# Side-chain changes in a nanobody against an archease domain protein

## The starting design and its interface

The starting design is a nanobody (VHH) that lies across a helix and the neighbouring strands of its target, an archease domain-containing protein from Actinomycetota. All structures and binding effects here are model predictions, and experiments might show otherwise.

Target sequence: MSPGQTEYTYLRVPPVADLRACVGLVLAGMAARARIGVGGLEEAVELLEGFHSESAPTSFRFAVSGDTVIAEVEEPSEDGGSRWRTVVELVS

Starting design: QLQLVESGGGLVQPGGSLRLSCEASGFTASDYNMGWYRQAPGKQRELVAFIWTDGGTYYADSVKGRFTISRDNAKNTVYLQMNSLRPEDTAIYYCATLVSRDSGGNNFRIYWGKGTPVTVSS

Computed backbone of the complex, before any changes:
Amino acid sequence: MSPGQTEYTYLRVPPVADLRACVGLVLAGMAARARIGVGGLEEAVELLEGFHSESAPTSFRFAVSGDTVIAEVEEPSEDGGSRWRTVVELVS
Amino acid sequence: QLQLVESGGGLVQPGGSLRLSCEASGFTASDYNMGWYRQAPGKQRELVAFIWTDGGTYYADSVKGRFTISRDNAKNTVYLQMNSLRPEDTAIYYCATLVSRDSGGNNFRIYWGKGTPVTVSS
């Protein structure tokens, strides 16, 4: 049962410049699935892709919850745990 | 109504320092995640530093240890302290905030400042 719960899609992107665009493709696909309009999407993609690193893998996660698409980036933790930071929130 | 104004750019020698300011008006900056981006001639705009509402920060690999993003809530301002500047830091620097779904029904809107140019050159 998942009403009201958030299910995430995870993406770990290697530190290769050509693969940076995968982040934007996933965001755009999630937005399309949620029927979110295209206004501002290119800039949202630009914002999110800015977190990709060419020196280390970068982990992202995405969710569609109701009429909202959320994209988060994994923040390094001193304690070794995962902490997720919201970068983009698109509302249909 | 939302407005971001960058200042503090200029010409500086390699190894020098600059502090950029981004003054917000029409909204309370501490309620929003804020970022600094830069665009060098002929290149794509890239993220430099980002600050979340809880004070968490992120830095691009190319600036870690040299740049610091911070807030001054009393002045409704976000700063970028740039130390040990290099010629490759030459760019127009932009402040940005992300606002999801505004009162007019838009799904997503980024507000950008006008940009402040930084030149690092002998």
């Amino acid at each position: 049962m998942s009403p009201g719960q958030t299910e995430y899609t995870y993406l770990r992107v290697p530190p290769v410049a050509d693969l940076r665009a995968c982040v934007g493709l996933v965001l755009a696909g999630m937005a399309a699935r949620a029927r979110i309009g295209v206004g501002g999407l290119e800039e949202a993609v630009e914002l999110l892709e800015g977190f990709h690193s060419e020196s280390a893998p970068t982990s992202f996660r995405f969710a569609v919850s109701g009429d909202t698409v959320i994209a988060e980036v994994e923040e390094p933790s001193e304690d070794g745990g995962s902490r997720w930071r919201t970068v983009v929130e698109l509302v249909s | 109504q939302l407005q971001l104004v960058e200042s503090g750019g200029g010409l500086v020698q390699p190894g020098g320092s600059l502090r950029l300011s981004c003054e917000a008006s029409g909204f309370t900056a501490s309620d929003y995640n804020m970022g600094w981006y830069r665009q060098a001639p002929g290149k794509q705009r890239e993220l430099v530093a980002f600050i979340w509402t809880d004070g968490g920060t992120y830095y691009a690999d190319s600036v870690k240890g040299r740049f610091t993003i911070s807030r001054d809530n009393a002045k409704n301002t976000v700063y970028l302290q740039m130390n040990s500047l290099r010629p490759e830091d030459t760019a127009i620097y932009y402040c940005a905030t992300l606002v999801s779904r505004d009162s007019g029904g838009n799904n997503f809107r980024i507000y950008w400042g006008k940009g402040t140019p930084v030149t690092v050159s002998s």

Residues are numbered sequentially along each chain, not by an antibody scheme. In the binder's second complementarity-determining loop (CDR2), Phe50, Trp52 and Tyr58 gather around target Phe51, while Asp54 forms a salt bridge with target Arg85. CDR3 sets Phe108 between the target's helix and last strand. From the framework, Arg45 pairs with target Glu46, and Asp61 hydrogen-bonds to target Ser53 and Ser55.

Each design makes one change to the template, the best binder so far, and is compared with it.

## CDR2 and CDR3 along the target's strands and loops

Changing asparagine 107 to aspartate in CDR3 decreases predicted affinity. The residue leaves target Ile36 for Gly39. Binder Asn106 gains contact with target Ser92, but binder Arg101 loses its packing against target Val91 and its hydrogen bond to the Ser92 backbone. A negative charge may be a poor match for this largely nonpolar patch.

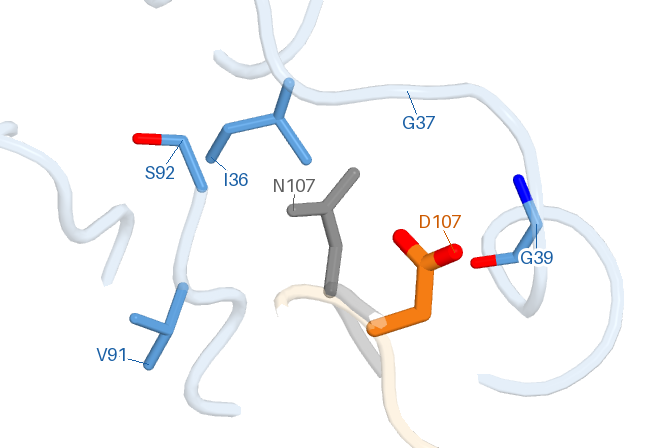
Asparagine 107 to aspartate near target Ile36, Gly39 and Val91, with the old side chain gray, the new one orange and target residues blue. The close-ups each come from a single predicted structure, whose polar contacts are dashed; only those that persist from model to model count as bonds in the text.

Computed binding also goes down with glycine 56 to leucine in CDR2. Gly56 only grazes target Arg85, whereas leucine rests against both Glu75 and Arg85. The added contact puts a hydrocarbon beside charged groups, and the loop may also miss glycine's backbone freedom.

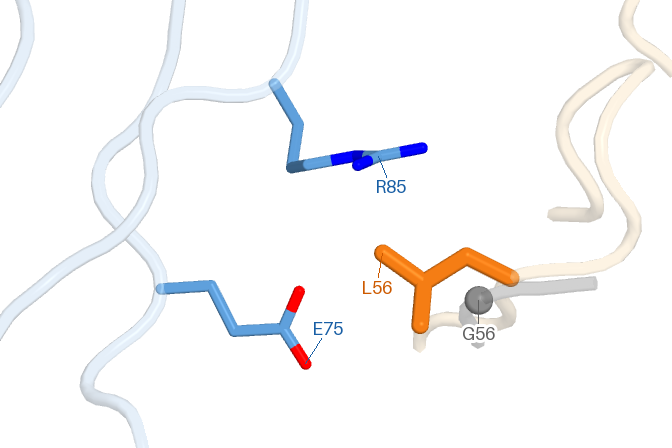
Glycine 56 to leucine, beside target Glu75 and Arg85.

Tryptophan 52 to glutamine, also in CDR2, brings a large predicted loss. Trp52 lies against target Phe51 and Arg85 and hydrogen-bonds to the Thr86 backbone. The glutamine design cannot be placed reliably on the target, so its contacts are unknown, but a small, flexible amide is probably a poor substitute for the broad indole ring.

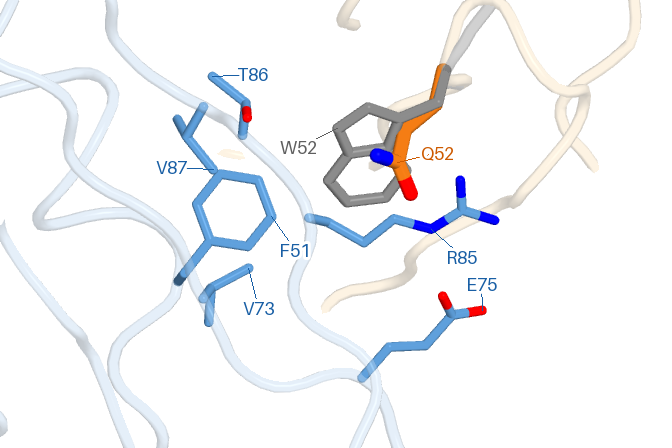
Tryptophan 52 to glutamine, laid onto the template's pose near target Phe51, Arg85 and Thr86.

With asparagine 107 to leucine, predicted affinity is about unchanged. Leucine keeps the contact with target Ile36 and extends to Gly37, Val91 and Ser92. The wider contact brings no evident benefit, and the template keeps asparagine.

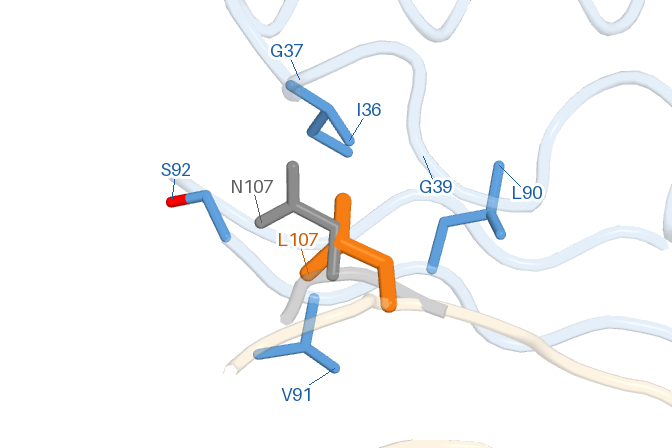
Asparagine 107 to leucine, with target Ile36, Gly37, Val91 and Ser92.

Next door, phenylalanine 108 to tyrosine leaves computed binding roughly level. Phe108 touches target Gly40, Glu43, Ala44, Val88 and Leu90, while tyrosine retains only Leu90. The contacts do not explain why this is tolerated, and the change is not kept.

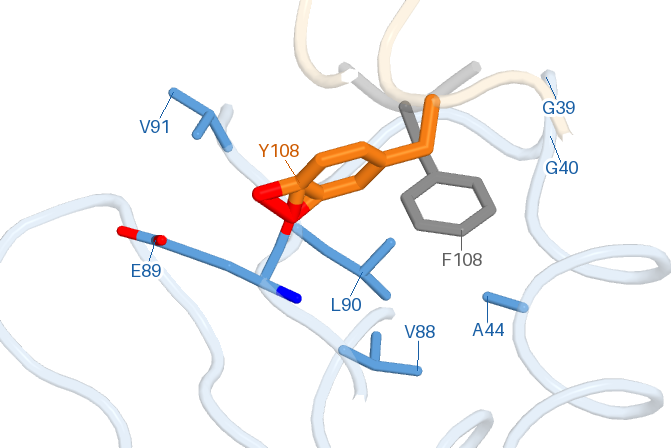
Phenylalanine 108 to tyrosine, near target Ala44, Val88 and Leu90.

Serine 100 to isoleucine in CDR3 is expected to hurt. Both side chains sit against target Glu89. Elsewhere, binder Ile110 gains contact with target Leu47, and binder Arg101 loses its hydrogen bond to the backbone of target Ser92. A small polar residue may suit the neighbouring glutamate better than a branched hydrocarbon does.

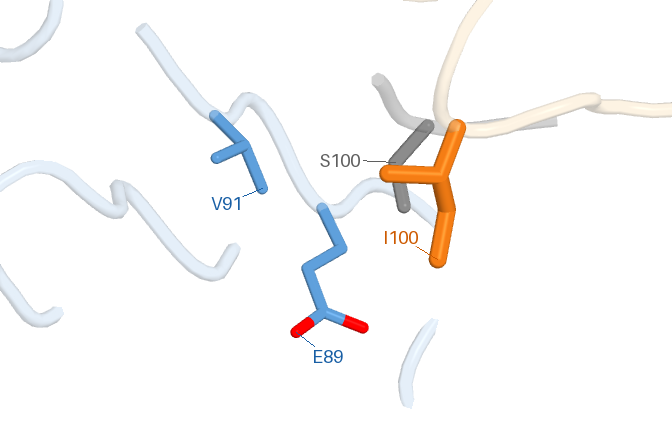
Serine 100 to isoleucine, beside target Glu89 and Val91.

## CDR1 and the CDR2 contacts around target Phe51

Methionine 34 to asparagine in CDR1 increases predicted affinity. Neither residue makes a lasting contact with the target, but new hydrogen bonds appear from binder Tyr58 to the backbone of target Gly50 and from binder Asp61 to that of target Glu54. Position 34 usually faces a nanobody's core, so the effect may be indirect, through a shift in how the binding face sits. This design becomes the template.

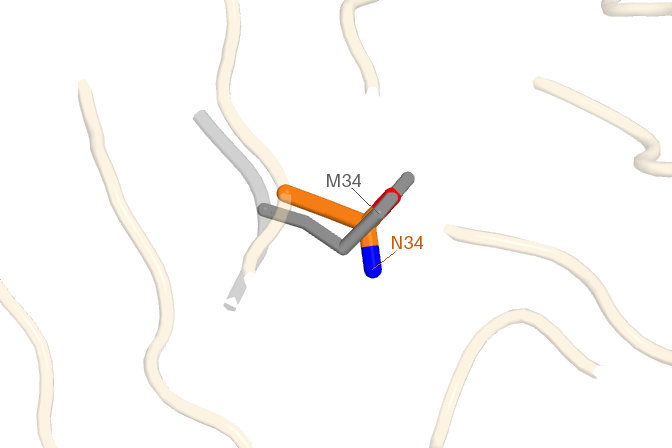
Methionine 34 to asparagine, with no target residue close enough to be drawn.

On the new template, tryptophan 52 to phenylalanine sends computed binding sharply down. The smaller ring still meets target Phe51 and Arg85, but it has no donor for the hydrogen bond to the Thr86 backbone. The bond from binder Asp61 to target Glu54 also disappears. Aromatic contact alone seems insufficient here.

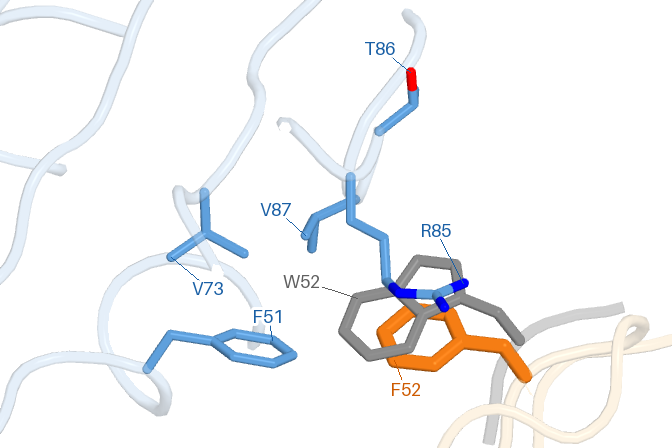
Tryptophan 52 to phenylalanine, among target Phe51, Arg85 and Thr86.

A large predicted loss also follows tryptophan 52 to tyrosine. Tyrosine hydrogen-bonds to target Glu75 and lies against Arg85 and Val87, giving up Phe51 and Thr86. Binder Tyr58, Asp61 and Ile110 lose their hydrogen bonds to target Gly50, Glu54 and Glu43, respectively. The site appears to need the indole's particular combination of shape and donor position.

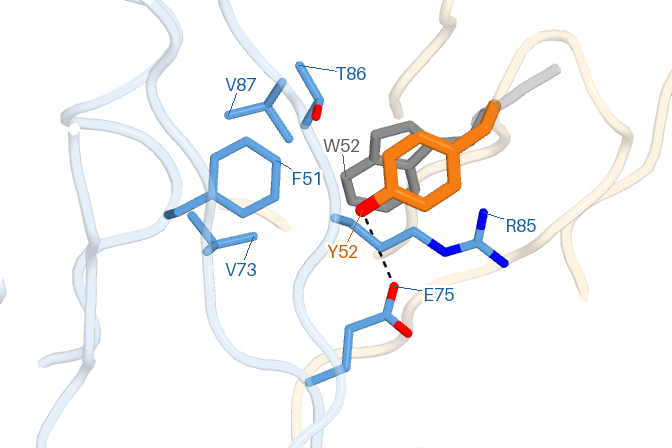
Tryptophan 52 to tyrosine, with target Phe51, Glu75, Arg85 and Val87.

## The target's glycine-rich loop, arginine pair and last strand

Asparagine 107 to leucine, now made alongside Asn34, decreases predicted affinity. In this template Asn107 touches target Ile36 and Leu90 and hydrogen-bonds to the Val91 backbone, whereas leucine reaches only Gly39. The same change was neutral in the starting design, so its effect seems to depend on the rest of the binder.

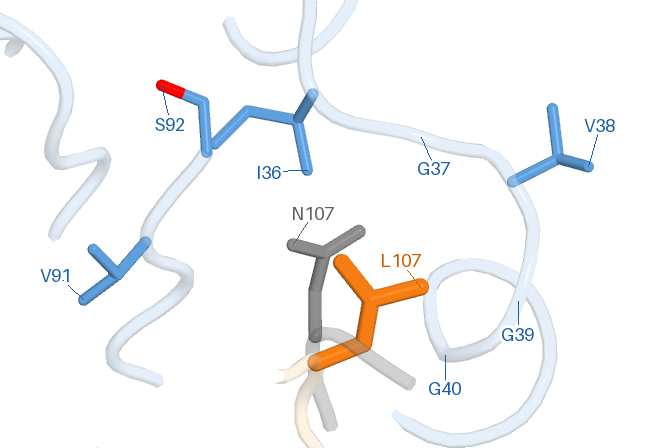
Asparagine 107 to leucine, near target Ile36, Gly39 and Val91.

In CDR2, aspartate 54 to tryptophan is expected to hurt greatly. The template's Asp54 forms salt bridges with target Arg83 and Arg85, which a bulky neutral ring cannot make. No dependable bound arrangement emerges for this design, so the lost charge pairing is a likely cause rather than a demonstrated one.

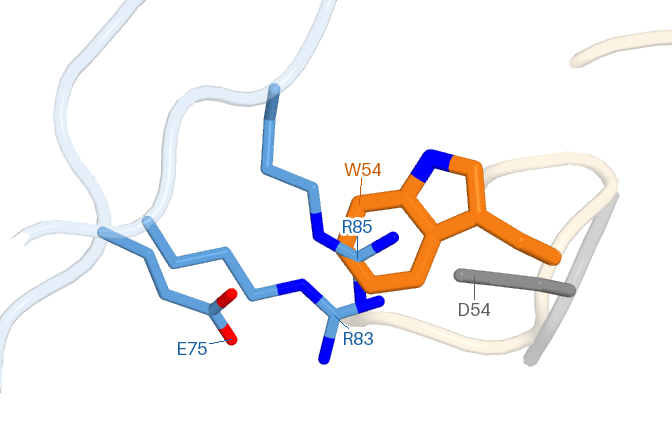
Aspartate 54 to tryptophan, overlaid on the template's pose beside target Glu75, Arg83 and Arg85.

Computed binding goes down with asparagine 107 to lysine. Contacts with target Ile36, Leu90 and Val91 give way to contact with Gly39, and the backbone of binder Ile110 loses its hydrogen bond to target Glu43. Taken with the aspartate design, this suggests that neither charge suits the position.

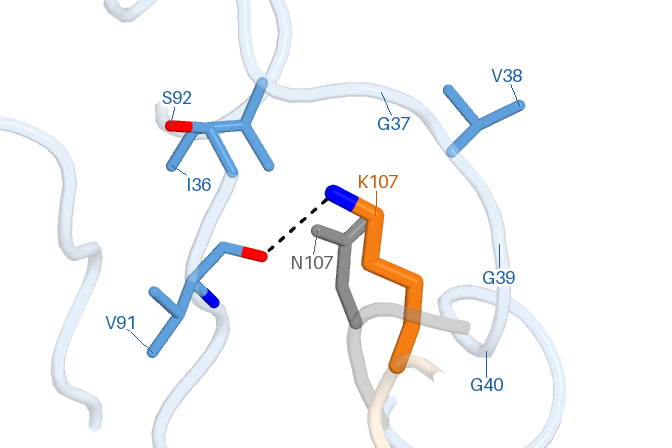
Asparagine 107 to lysine, with target Ile36, Gly39 and Val91.

Changing arginine 101 to tyrosine in CDR3 decreases predicted affinity steeply. Arginine lies along target Val91, which the tyrosine hardly reaches, and binder Asp61 loses its bond to target Glu54. A long, flexible, positive side chain may fit the end of the target chain better, though these modest contact differences do not fully explain so large an effect.

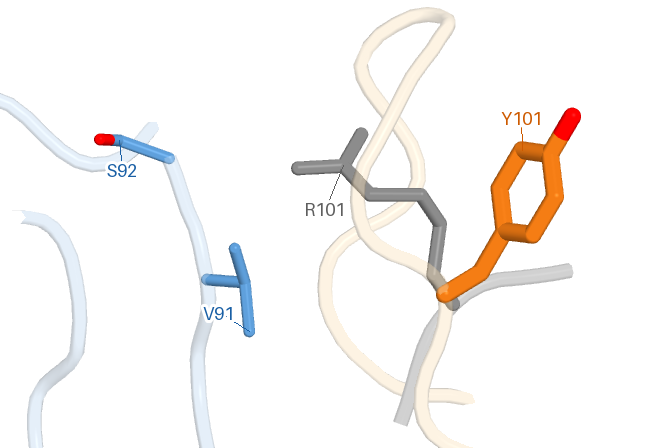
Arginine 101 to tyrosine, beside target Val91 and Ser92.

Tryptophan 52 to aspartate gives a large predicted loss. The design's position on the target is too uncertain to read contacts from. Aspartate lacks the ring that covers target Phe51 and the donor that reaches Thr86, and any attraction to nearby Arg85 apparently fails to compensate.

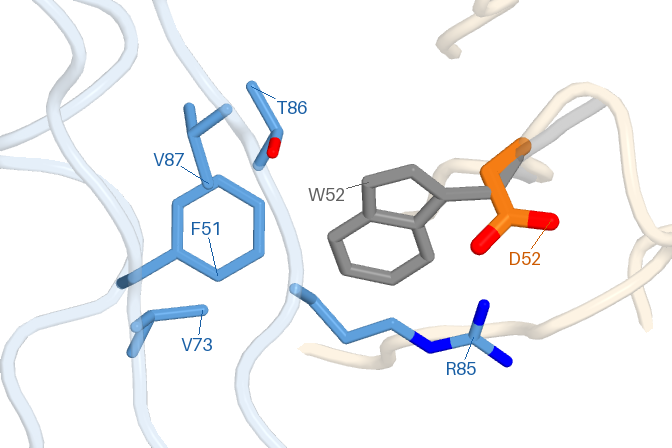
Tryptophan 52 to aspartate, superimposed on the template's pose near target Phe51, Arg85 and Thr86.

With asparagine 107 to tyrosine, predicted affinity decreases. Like leucine and lysine on this template, tyrosine settles against target Gly39, without the Ile36 and Leu90 contacts or the bond to the Val91 backbone. Extra bulk seems to find no useful surface here.

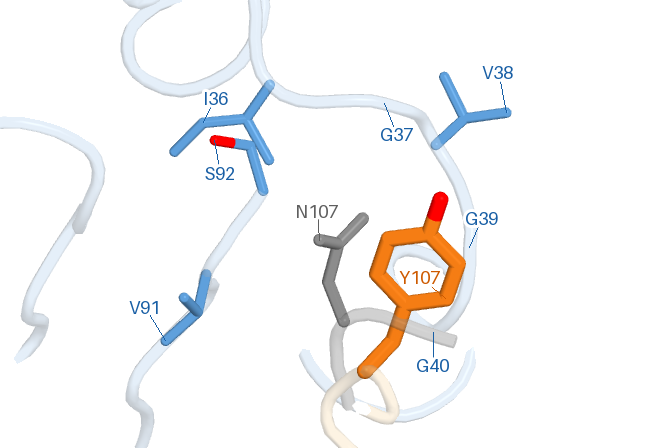
Asparagine 107 to tyrosine, near target Ile36, Gly39 and Val91.

## CDR3 at the target helix and adjoining loop

Phenylalanine 108 to tyrosine, repeated on the Asn34 template, is expected to hurt. Tyrosine keeps target Ala44, Leu47 and Leu90 and adds a hydrogen bond to the Val87 backbone, but loses Gly40, Glu43 and Val88. Binder Tyr58 and Asp61 also lose their bonds to target Gly50 and Glu54. Across both templates, a hydroxyl in this mostly nonpolar groove appears tolerable at best.

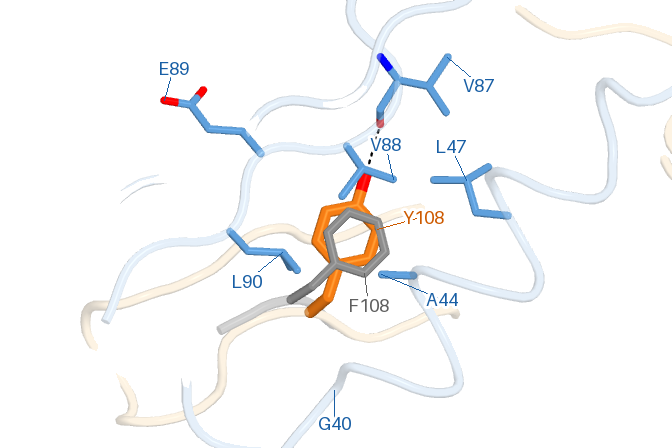
Phenylalanine 108 to tyrosine, among target Ala44, Leu47, Val87 and Leu90.

Leucine 98 to phenylalanine in CDR3 yields a predicted gain. Both residues contact Leu47 on the target helix, and the gain comes despite the loss of the bond from binder Asp61 to target Glu54. The larger, flatter ring may cover the same hydrophobic spot more fully, although no new contact confirms this. The design, carrying Asn34 and Phe98, becomes the template.

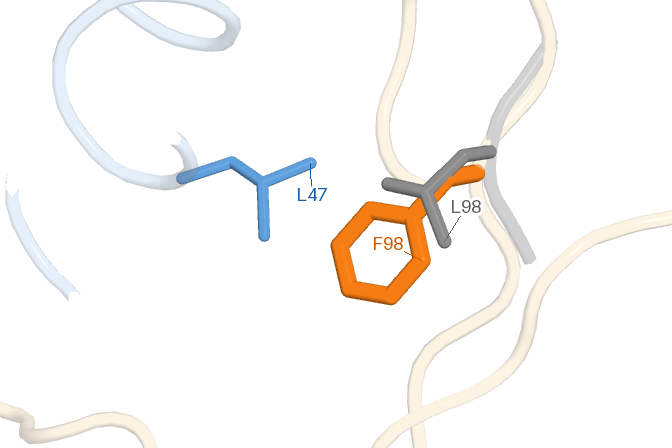
Leucine 98 to phenylalanine, beside target Leu47.

On this template, asparagine 107 to leucine leaves computed binding about the same. Asn107 here touches target Ile36 and hydrogen-bonds to the backbones of Gly37 and Gly39, while leucine merely rests on Gly39. A similar retreat to Gly39 accompanied predicted losses earlier, so contacts alone do not account for this position's behaviour. Asparagine stays.

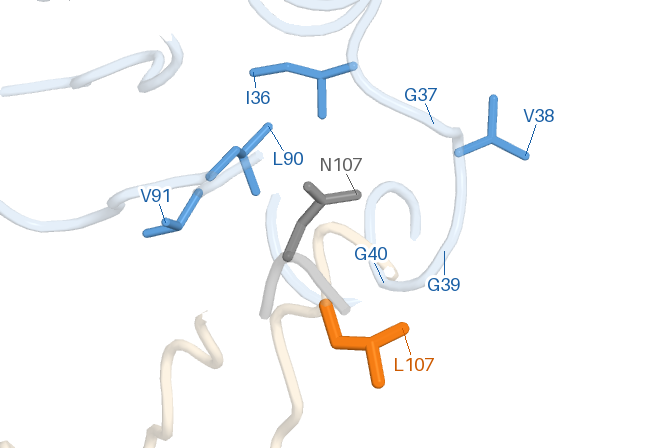
Asparagine 107 to leucine, with target Ile36, Gly37 and Gly39.

Predicted affinity decreases greatly with phenylalanine 108 to threonine. Phe108 spans target Glu43, Ala44, Leu47, Val88 and Leu90, of which threonine keeps only Ala44. Threonine adds a hydrogen bond to the backbone of target Glu89, and binder Asn107 gains packing and a hydrogen bond at target Val91. These additions apparently cannot replace a ring that fills the space between helix and strand.

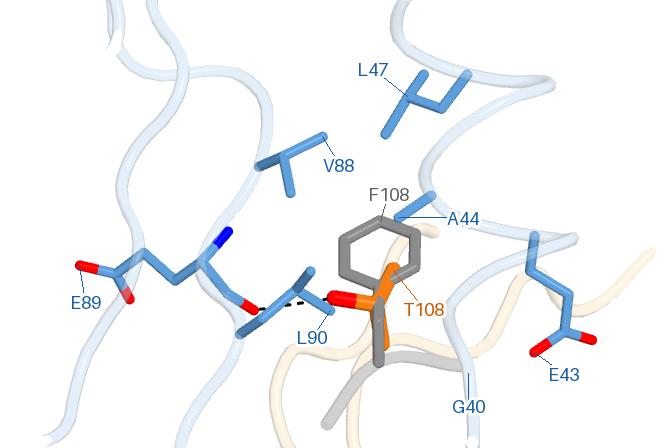
Phenylalanine 108 to threonine, among target Ala44, Leu47, Val88, Glu89 and Leu90.

## The interface as a whole

The best design combines methionine 34 to asparagine with leucine 98 to phenylalanine. Its predicted affinity is far higher than that of the starting design, and its interface is modelled with confidence.

Final design: QLQLVESGGGLVQPGGSLRLSCEASGFTASDYNNGWYRQAPGKQRELVAFIWTDGGTYYADSVKGRFTISRDNAKNTVYLQMNSLRPEDTAIYYCATFVSRDSGGNNFRIYWGKGTPVTVSS

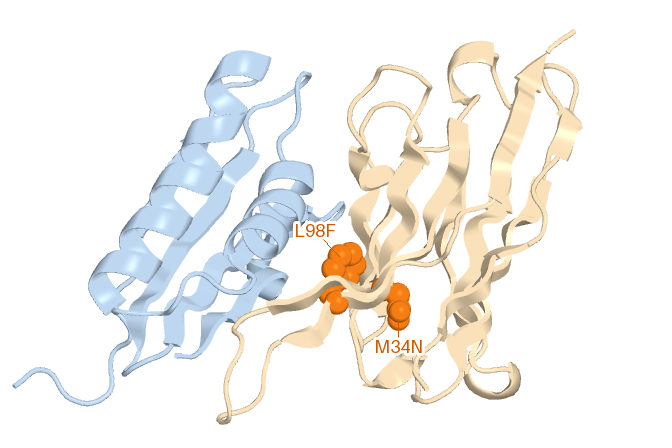
The final complex, with the target pale blue, the binder pale orange and the changed side chains, Asn34 and Phe98, as orange spheres.

The predictions favor a binder anchored by aromatic side chains. Tryptophan at binder position 52 covers target Phe51, Val73 and Arg85 while bonding to the Thr86 backbone, and every replacement tried brings a large predicted loss. Phenylalanine at 108 bridges the target's helix and last strand, and phenylalanine at 98 is preferred to leucine against target Leu47.

Around these anchors, the predictions favor aspartate at binder position 54 facing target Arg83 and Arg85, arginine at 101, and the small residues glycine at 56 and serine at 100. Arg101 makes no steady contact in the final complex, so its role remains uncertain. Nothing tried improves on asparagine at 107, though leucine sometimes matches it, and asparagine at 34 appears to help from outside the interface.

The changes to avoid, by these predictions, are shrinking the aromatic anchors, placing bulky nonpolar groups beside the target's charged strand residues, and putting a charge or a tyrosine at 107. A new hydrogen bond is no sign of improvement when it comes at the cost of an anchor's packing.